Engineer: How does a nanobody grip a site where hydrophobic side chains sit among charged ones? The target is a DUF211 domain-containing protein from unclassified Candidatus Bathyarchaeota.

Its sequence is: MVKKGIRHIVLDVLKPHQPGLPEFAEYICELKEVNRADVSLIEMDERTDSLKVVIDGNSVNFENLKEHISKIGAVIHSVDQVIVEEYPSRQQ

The starting nanobody is: QVQLQESGGGLVQAGGSLRLSCAASGSSISDLNVGWYRQAPGKQREFVAISVGEIILYAGSVKGRFTISRDNAKNTVYLQMNSLEPEDTAVYYCNVGDPLSGYWGQGTQVTVSA

Predicted complex (target, then binder):
């Protein structure tokens, strides 16, 4: 059985200054469907960091991701790229 | 409306332990994210620990020494601080909800002497 899902997504994210980038990247990777989070600081203002966030994963659920980061105050400003692929489904 | 009151701070010798408490009143915090932050003199407030559902994150400088926990029945958040070092000296703040728009306590002073 073949499944289709988001493999790669690039986000423009605004977050509070804390927790910092290392902890934020670890937090994103707590989602089971996320395999890799590449977080880059683009700009800092008085209250927030603007980040480029590149996520690789297996059938990434965008609404789960959005909700997940919102719990620590981060907001998705834009979705800049999405790659969807067909996967061979693994048996149980 | 949630109001937070930290307690358990004080003076302790290096290597010692303290347990901070953050009692919440007004509304239940059981469905909210909770966290601890600290601010040393002349420095910006920094992240210590957060609990988001079952996920717990620690700042690298405290990982393995500090433990965040909560008791939802008591509407209270805790920070167990072991193996304290002088660098841990700061005012510790409890946060519930979103760090930008959530609720903060007034802070409790922790001082670690050599």
């Amino acid at each position: 059985m073949v499944k289709k899902g988001i493999r790669h997504i690039v986000l423009d994210v605004l977050k509070p200054h804390q927790p910092g980038l290392p902890e934020f990247a670890e937090y994103i990777c707590e989602l089971k469907e996320v395999n890799r989070a590449d977080v880059s600081l683009i700009e800092m203002d008085e209250r927030t960091d603007s980040l480029k966030v590149v996520i690789d994963g297996n059938s990434v659920n965008f609404e789960n991701l959005k909700e997940h980061i919102s719990k620590i105050g981060a907001v998705i400003h834009s979705v800049d790229q999405v790659i969807v692929e067909e996967y061979p489904s693994r048996q149980q | 409306q949630v109001q937070l009151q930290e307690s358990g701070g004080g003076l302790v010798q290096a290597g010692g332990s303290l347990r901070l408490s953050c009692a919440a009143s007004g509304s239940s915090i059981s469905d909210l994210n909770v966290g601890w932050y600290r601010q040393a003199p002349g420095k910006q407030r920094e992240f210590v620990a957060i609990s988001v559902g079952e996920i717990i994150l620690y700042a690298g400088s405290v990982k393995g020494r500090f433990t965040i926990s909560r008791d939802n029945a008591k509407n209270t958040v805790y920070l167990q601080m072991n193996s304290l070092e002088p660098e841990d000296t700061a005012v510790y703040y409890c946060n519930v909800g979103d760090p930008l728009s959530g609720y903060w306590g007034q802070g409790t002073q922790v001082t670690v002497s050599a």

Analyst: The target's helices present Tyr27 and Ile72 alongside Glu23, Glu26, Glu30 and Lys71, while Pro16 lies in a strand and Gln18, Pro19, Arg47 and Gly73 lie in loops. The nanobody meets this surface with its three binding loops, the CDRs, and part of its framework. Numbering is sequential along each chain and follows no antibody scheme. All structures and outcomes here are computed predictions, untested by experiment.

Engineer: What does V52A do in the binder's CDR2?

Analyst: The mutant ranks lower than its parent, the starting design. Val52 rests against the target's Tyr27 and Lys71, and with alanine there is no reliable placement of the binder. The shorter side chain probably leaves that space underfilled, so valine stays.

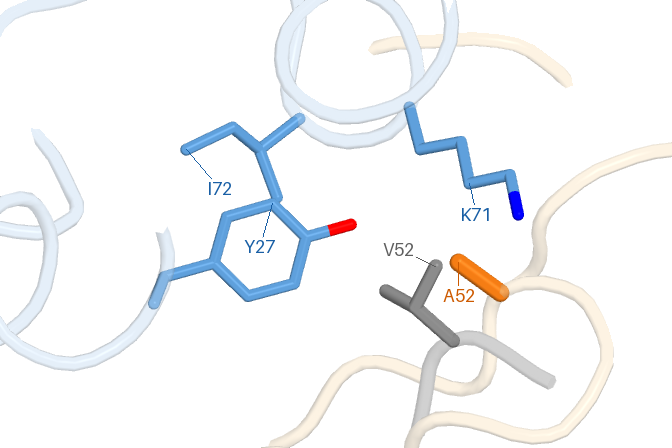
V52A is shown with the old side chain in gray, the new one in orange, and target residues Tyr27, Lys71 and Ile72 in blue. Throughout, dashed lines are the polar contacts of just the one model drawn; the text follows the consensus of the predictions, so the two can differ.

Engineer: And I55S/L57T/D98E/L100F, across CDR2 and CDR3?

Analyst: Predicted binding is weaker, and the parent stays. Its Ile55 and Leu57 cover the target's Tyr27, with Ile55 also reaching Glu30, while its Asp98 meets target Gly73 and its Leu100 meets target Pro16. The mutant's pose is uncertain. Small polar side chains may cover the tyrosine ring poorly, but the four changes cannot be separated.

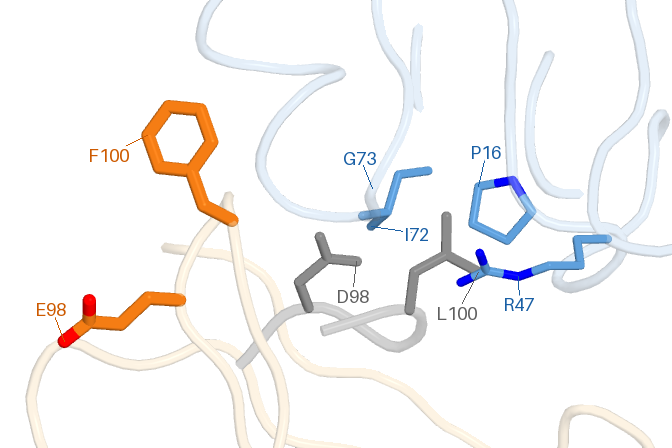
L100F and D98E are laid onto the parent's pose beside target Pro16, Arg47, Ile72 and Gly73.

Engineer: How about D98N alone?

Analyst: It ranks about level with the parent and is not kept. Asparagine preserves the contact with the target's Gly73 and also touches Ile72. Since the two side chains are similar in shape, the negative charge seems to matter little here.

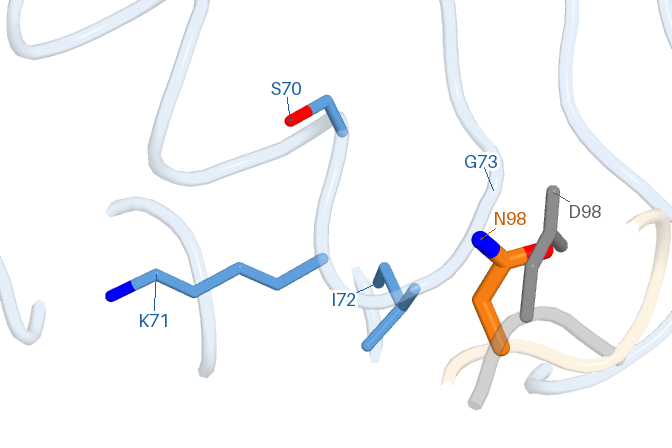
D98N appears with target Ser70, Lys71, Ile72 and Gly73.

Engineer: What happens with N33P in CDR1?

Analyst: It comes out ahead in the prediction and becomes the parent. Asn33 lies against the target's Lys71 and hydrogen-bonds to its backbone, whereas proline keeps only the packing. The contacts therefore don't explain the gain. Proline restricts backbone motion, so it may hold the loop in a suitable shape.

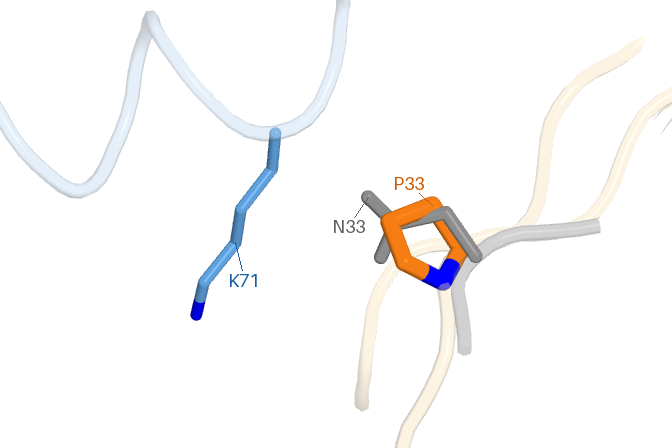
N33P is shown next to target Lys71.

Engineer: How does V52I/G97R/D98N/L100N compare with that?

Analyst: Computed binding goes up sharply, and all four changes carry forward. Ile52 keeps valine's contacts with the target's Tyr27 and Lys71 and extends to Ile72. Asn100 stays against target Pro16 and adds hydrogen bonds with Arg47, one of them to its backbone, which a leucine side chain cannot offer. Arg97 only grazes target Lys71, as glycine does, and Asn98 holds target Gly73 but loses this parent's contact with Ile72. Elsewhere, binder Leu57 gains target Glu23, and binder Lys63 forms a salt bridge with target Glu26. Fuller packing and new polar bonds plausibly help, though no change is isolated.

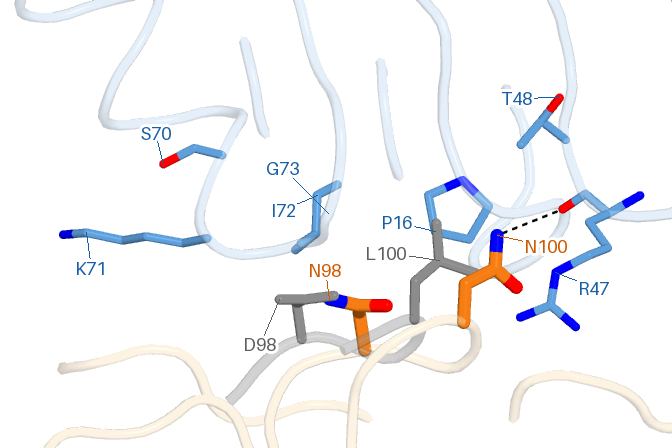
L100N and D98N are drawn with target residues including Pro16, Arg47, Ile72 and Gly73.

Engineer: What about P33R/I52M/P99N/N100F?

Analyst: That mutant ranks far lower and is dropped, with no dependable pose. It replaces Pro33 and Ile52, both against the target's Lys71, along with Pro99 and Asn100, both against the target's Pro16. Losing the prolines could loosen the loops, and phenylalanine's side chain cannot hydrogen-bond as asparagine's does.

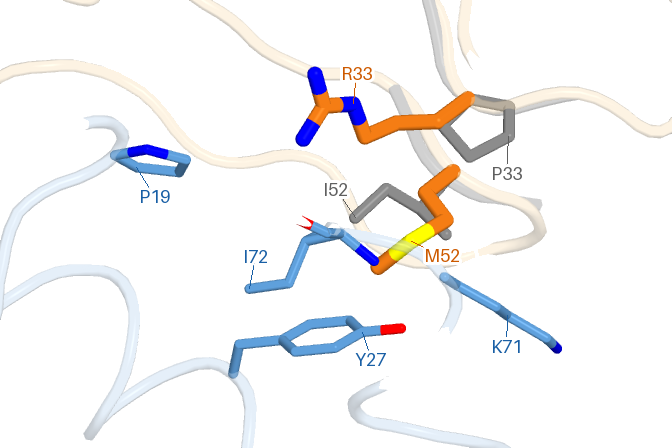
I52M and P33R are overlaid on the parent's pose with target Pro19, Tyr27, Lys71 and Ile72.

Engineer: Where does I50V/R97K/N98Y land?

Analyst: Far behind in the prediction, so the parent stands. Its Ile50 and Arg97 only brush the target's Ile72 and Lys71, respectively, and its Asn98 sits against target Gly73. The mutant cannot be placed with confidence. Tyrosine is the largest chemical departure, but the two conservative changes may contribute too.

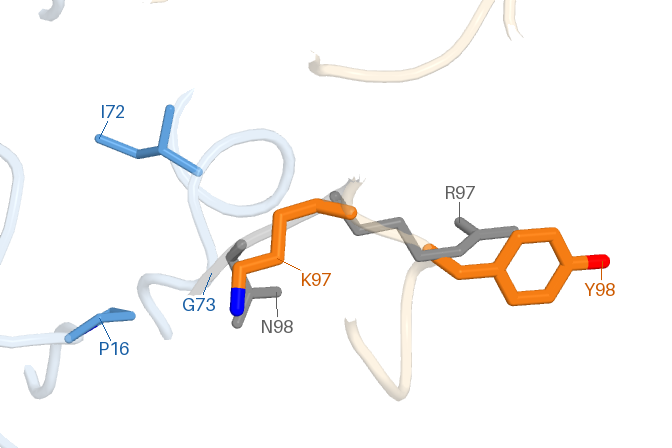
R97K and N98Y are set on the parent's pose near target Pro16, Ile72 and Gly73.

Engineer: What comes of P33L/I52S/L57Y/N100E?

Analyst: The mutant ranks much lower, and none of its changes carries forward. In the parent, Pro33 meets the target's Lys71, Ile52 and Leu57 cover target Tyr27, and Asn100 bonds to target Arg47. Serine may underfill the space at 52, and tyrosine at 57 may be too bulky beside target Glu23 and Tyr27. The new pose is too uncertain to show either, and no single change can take the blame.

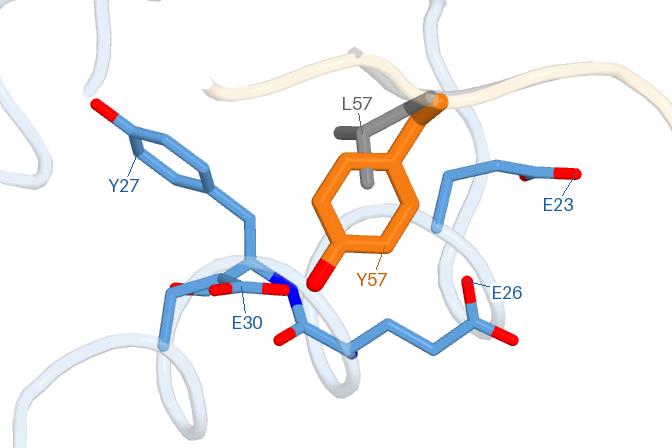
L57Y is placed on the parent's pose with target Glu23, Glu26, Tyr27 and Glu30.

Engineer: And I50T by itself, in CDR2?

Analyst: Predicted binding is much weaker, and isoleucine stays. The binder's position becomes uncertain, which Ile50's marginal contact with the target's Ile72 hardly explains. A smaller, more polar residue may give the binder's own loop less support.

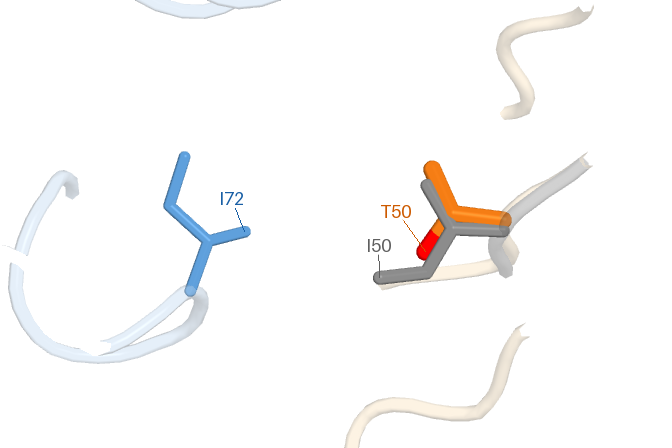
I50T is superimposed on the parent's pose beside target Ile72.

Engineer: What does N98F give?

Analyst: Computed binding goes down steeply, so Asn98 remains. Asparagine fits against the target's Gly73, while phenylalanine yields no trustworthy pose. Contact with glycine means a close approach to the backbone, which may leave too little room for a ring. That would also fit the earlier mutant carrying tyrosine here.

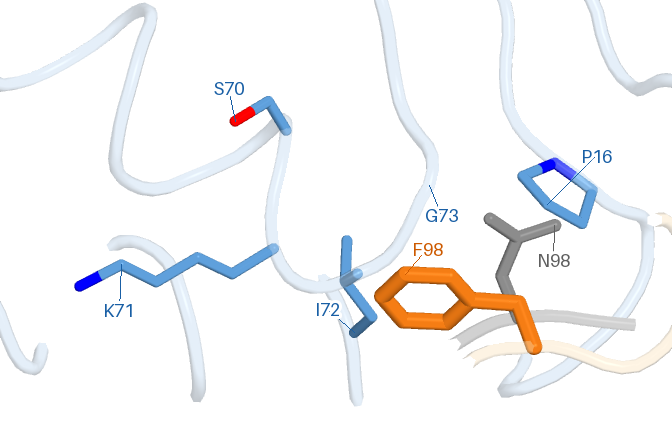
N98F is shown among target Pro16, Ser70, Lys71, Ile72 and Gly73.

Engineer: How does V34A/G53D/I55V fare?

Analyst: It ranks higher and becomes the parent. In CDR2, Gly53 has no lasting contact, but Asp53 lies against the target's Lys71 and pairs with its positive charge. Val55 covers target Tyr27 and Glu30 as isoleucine does, and CDR1 position 34 makes no steady contact either way. The salt bridge is the likeliest contributor, although it is not tested alone.

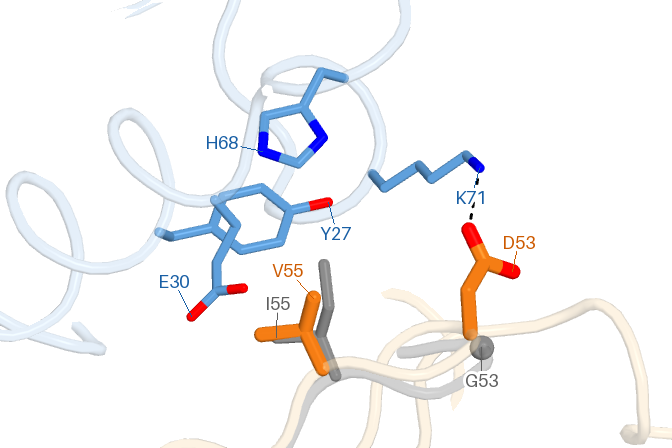
I55V and G53D appear with target Tyr27, Glu30, His68 and Lys71.

Engineer: What follows from D31S/I52V/D53G/N100F?

Analyst: The mutant comes out well behind in the prediction and is set aside, its pose unresolved. Asp31 in CDR1 has no stable contact to lose. The other changes shorten the side chain that reaches the target's Ile72, remove the charge paired with Lys71, and take away the amide bonded to Arg47. Any of these could be costly.

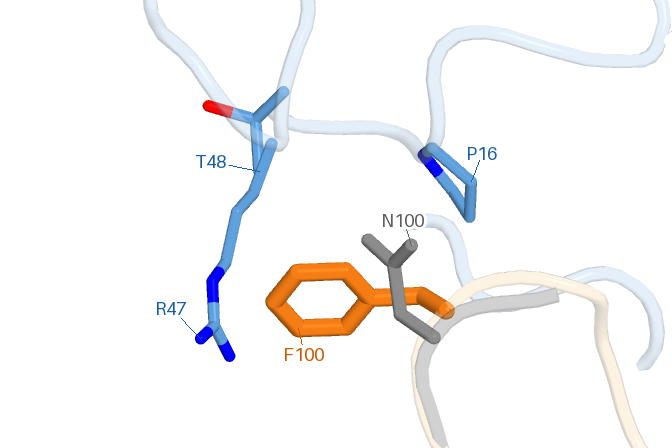
N100F is drawn beside target Pro16, Arg47 and Thr48.

Engineer: What about P33E on its own?

Analyst: It ranks far lower, and proline is retained. Pro33 leans on the target's Lys71, and although glutamate could in principle pair with lysine, no convincing pose emerges. Loop shape may matter more than charge at this position, consistent with proline's advantage over asparagine.

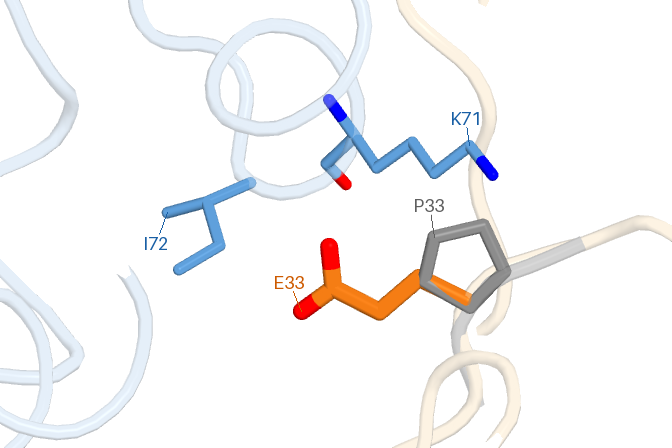
P33E is laid onto the parent's pose near target Lys71 and Ile72.

Engineer: And I52F/D53W/N100W?

Analyst: Predicted binding is far weaker, leaving the parent in place. Aromatic rings replace the isoleucine against the target's Tyr27, Lys71 and Ile72, the aspartate paired with Lys71, and the asparagine bonded to Arg47. Crowding and lost polar bonds are both plausible, but there is no reliable structure to distinguish them.

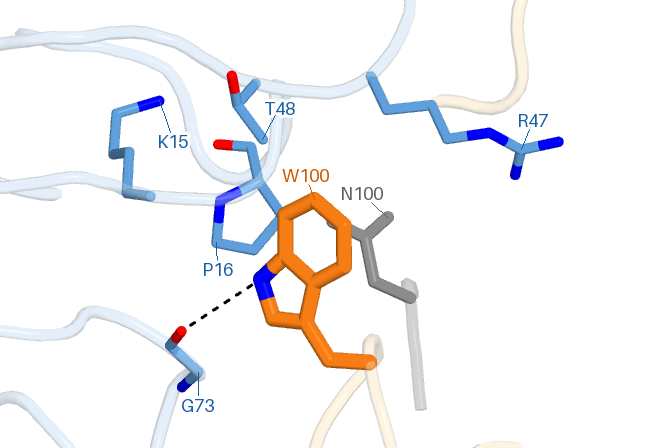
N100W appears with target Lys15, Pro16, Arg47, Thr48 and Gly73.

Engineer: How does P33S/I52W/V55W/Y58R do?

Analyst: Computed binding goes down a long way, and nothing is kept. The parent's Ile52 and Val55 both touch the target's Tyr27, so tryptophans at both could crowd it. The mutant also gives up Pro33 against target Lys71 and Tyr58, which skims target Glu23. With its placement in doubt, the cause stays open.

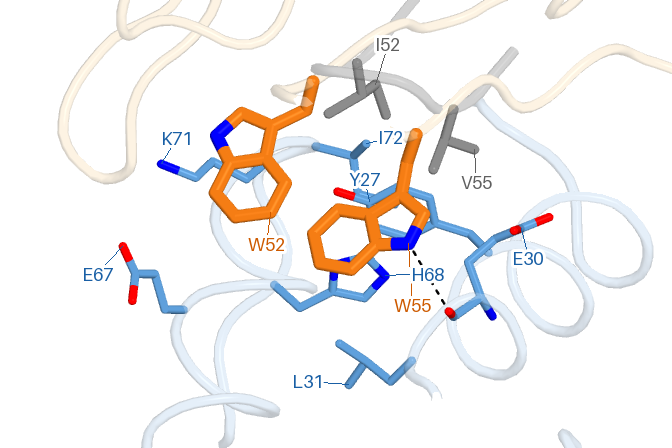
I52W and V55W are shown with target residues including Tyr27, Glu30, Lys71 and Ile72.

Engineer: What is the effect of N100V alone?

Analyst: It ranks much lower, so asparagine stays. Valine still touches the target's Pro16, but the packing and hydrogen bonds with Arg47 disappear, and binder Asp53 no longer packs against target Lys71. This isolates position 100 and suggests that its polar attachment supplies something hydrophobic contact cannot replace.

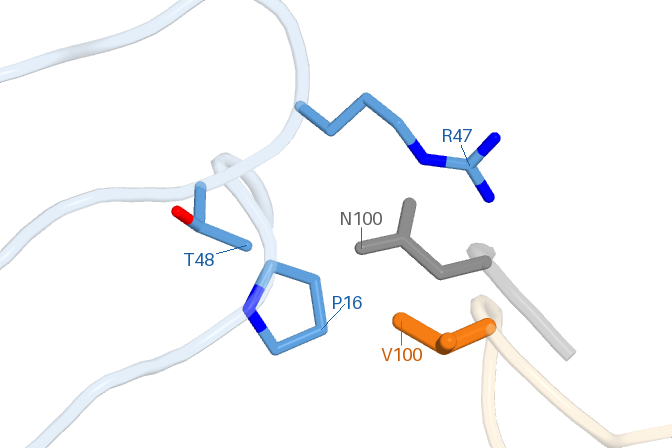
N100V is shown beside target Pro16, Arg47 and Thr48.

Engineer: Which design is best overall?

Analyst: The current parent, which carries N33P/V34A/V52I/G53D/I55V/G97R/D98N/L100N. It ranks far higher than the start, and its interface is predicted with confidence.

Its sequence is: QVQLQESGGGLVQAGGSLRLSCAASGSSISDLPAGWYRQAPGKQREFVAISIDEVILYAGSVKGRFTISRDNAKNTVYLQMNSLEPEDTAVYYCNVRNPNSGYWGQGTQVTVSA

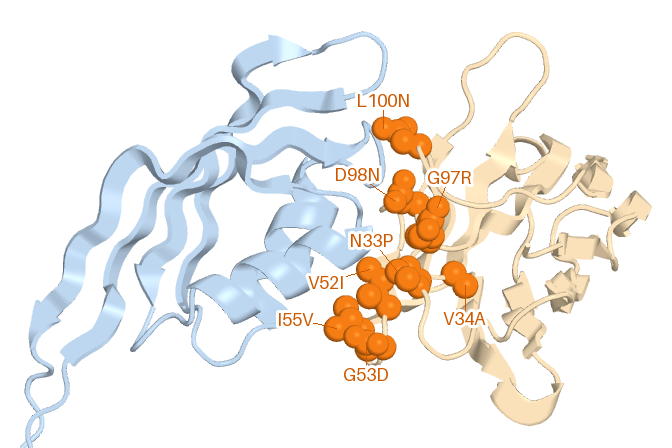
The whole final complex is shown with the target in pale blue, the binder in pale orange, and side chains that differ from the start as orange spheres.

Engineer: What does this target want from a binder?

Analyst: The predictions favor medium-sized aliphatic side chains at binder positions 52, 55 and 57, covering the target's Tyr27. Around target Lys71 they favor the binder's Pro33 and probably an acidic residue at 53. In CDR3, they favor Asn100 bonded to target Arg47 and a compact aspartate or asparagine at 98 against target Gly73, with Pro99 resting on target Pro16. The framework contributes too: Phe47 covers target Gln18, Pro19 and Glu23, the backbones of Arg45 and Phe47 hydrogen-bond to that glutamine, and Lys63 pairs with target Glu26.

Single changes argue against alanine at binder position 52, threonine at 50, glutamate at 33, phenylalanine at 98 and valine at 100. The predictions also disfavor aromatic rings at 52, 53, 55, 57 and 100, although that evidence comes only from mutants with several changes.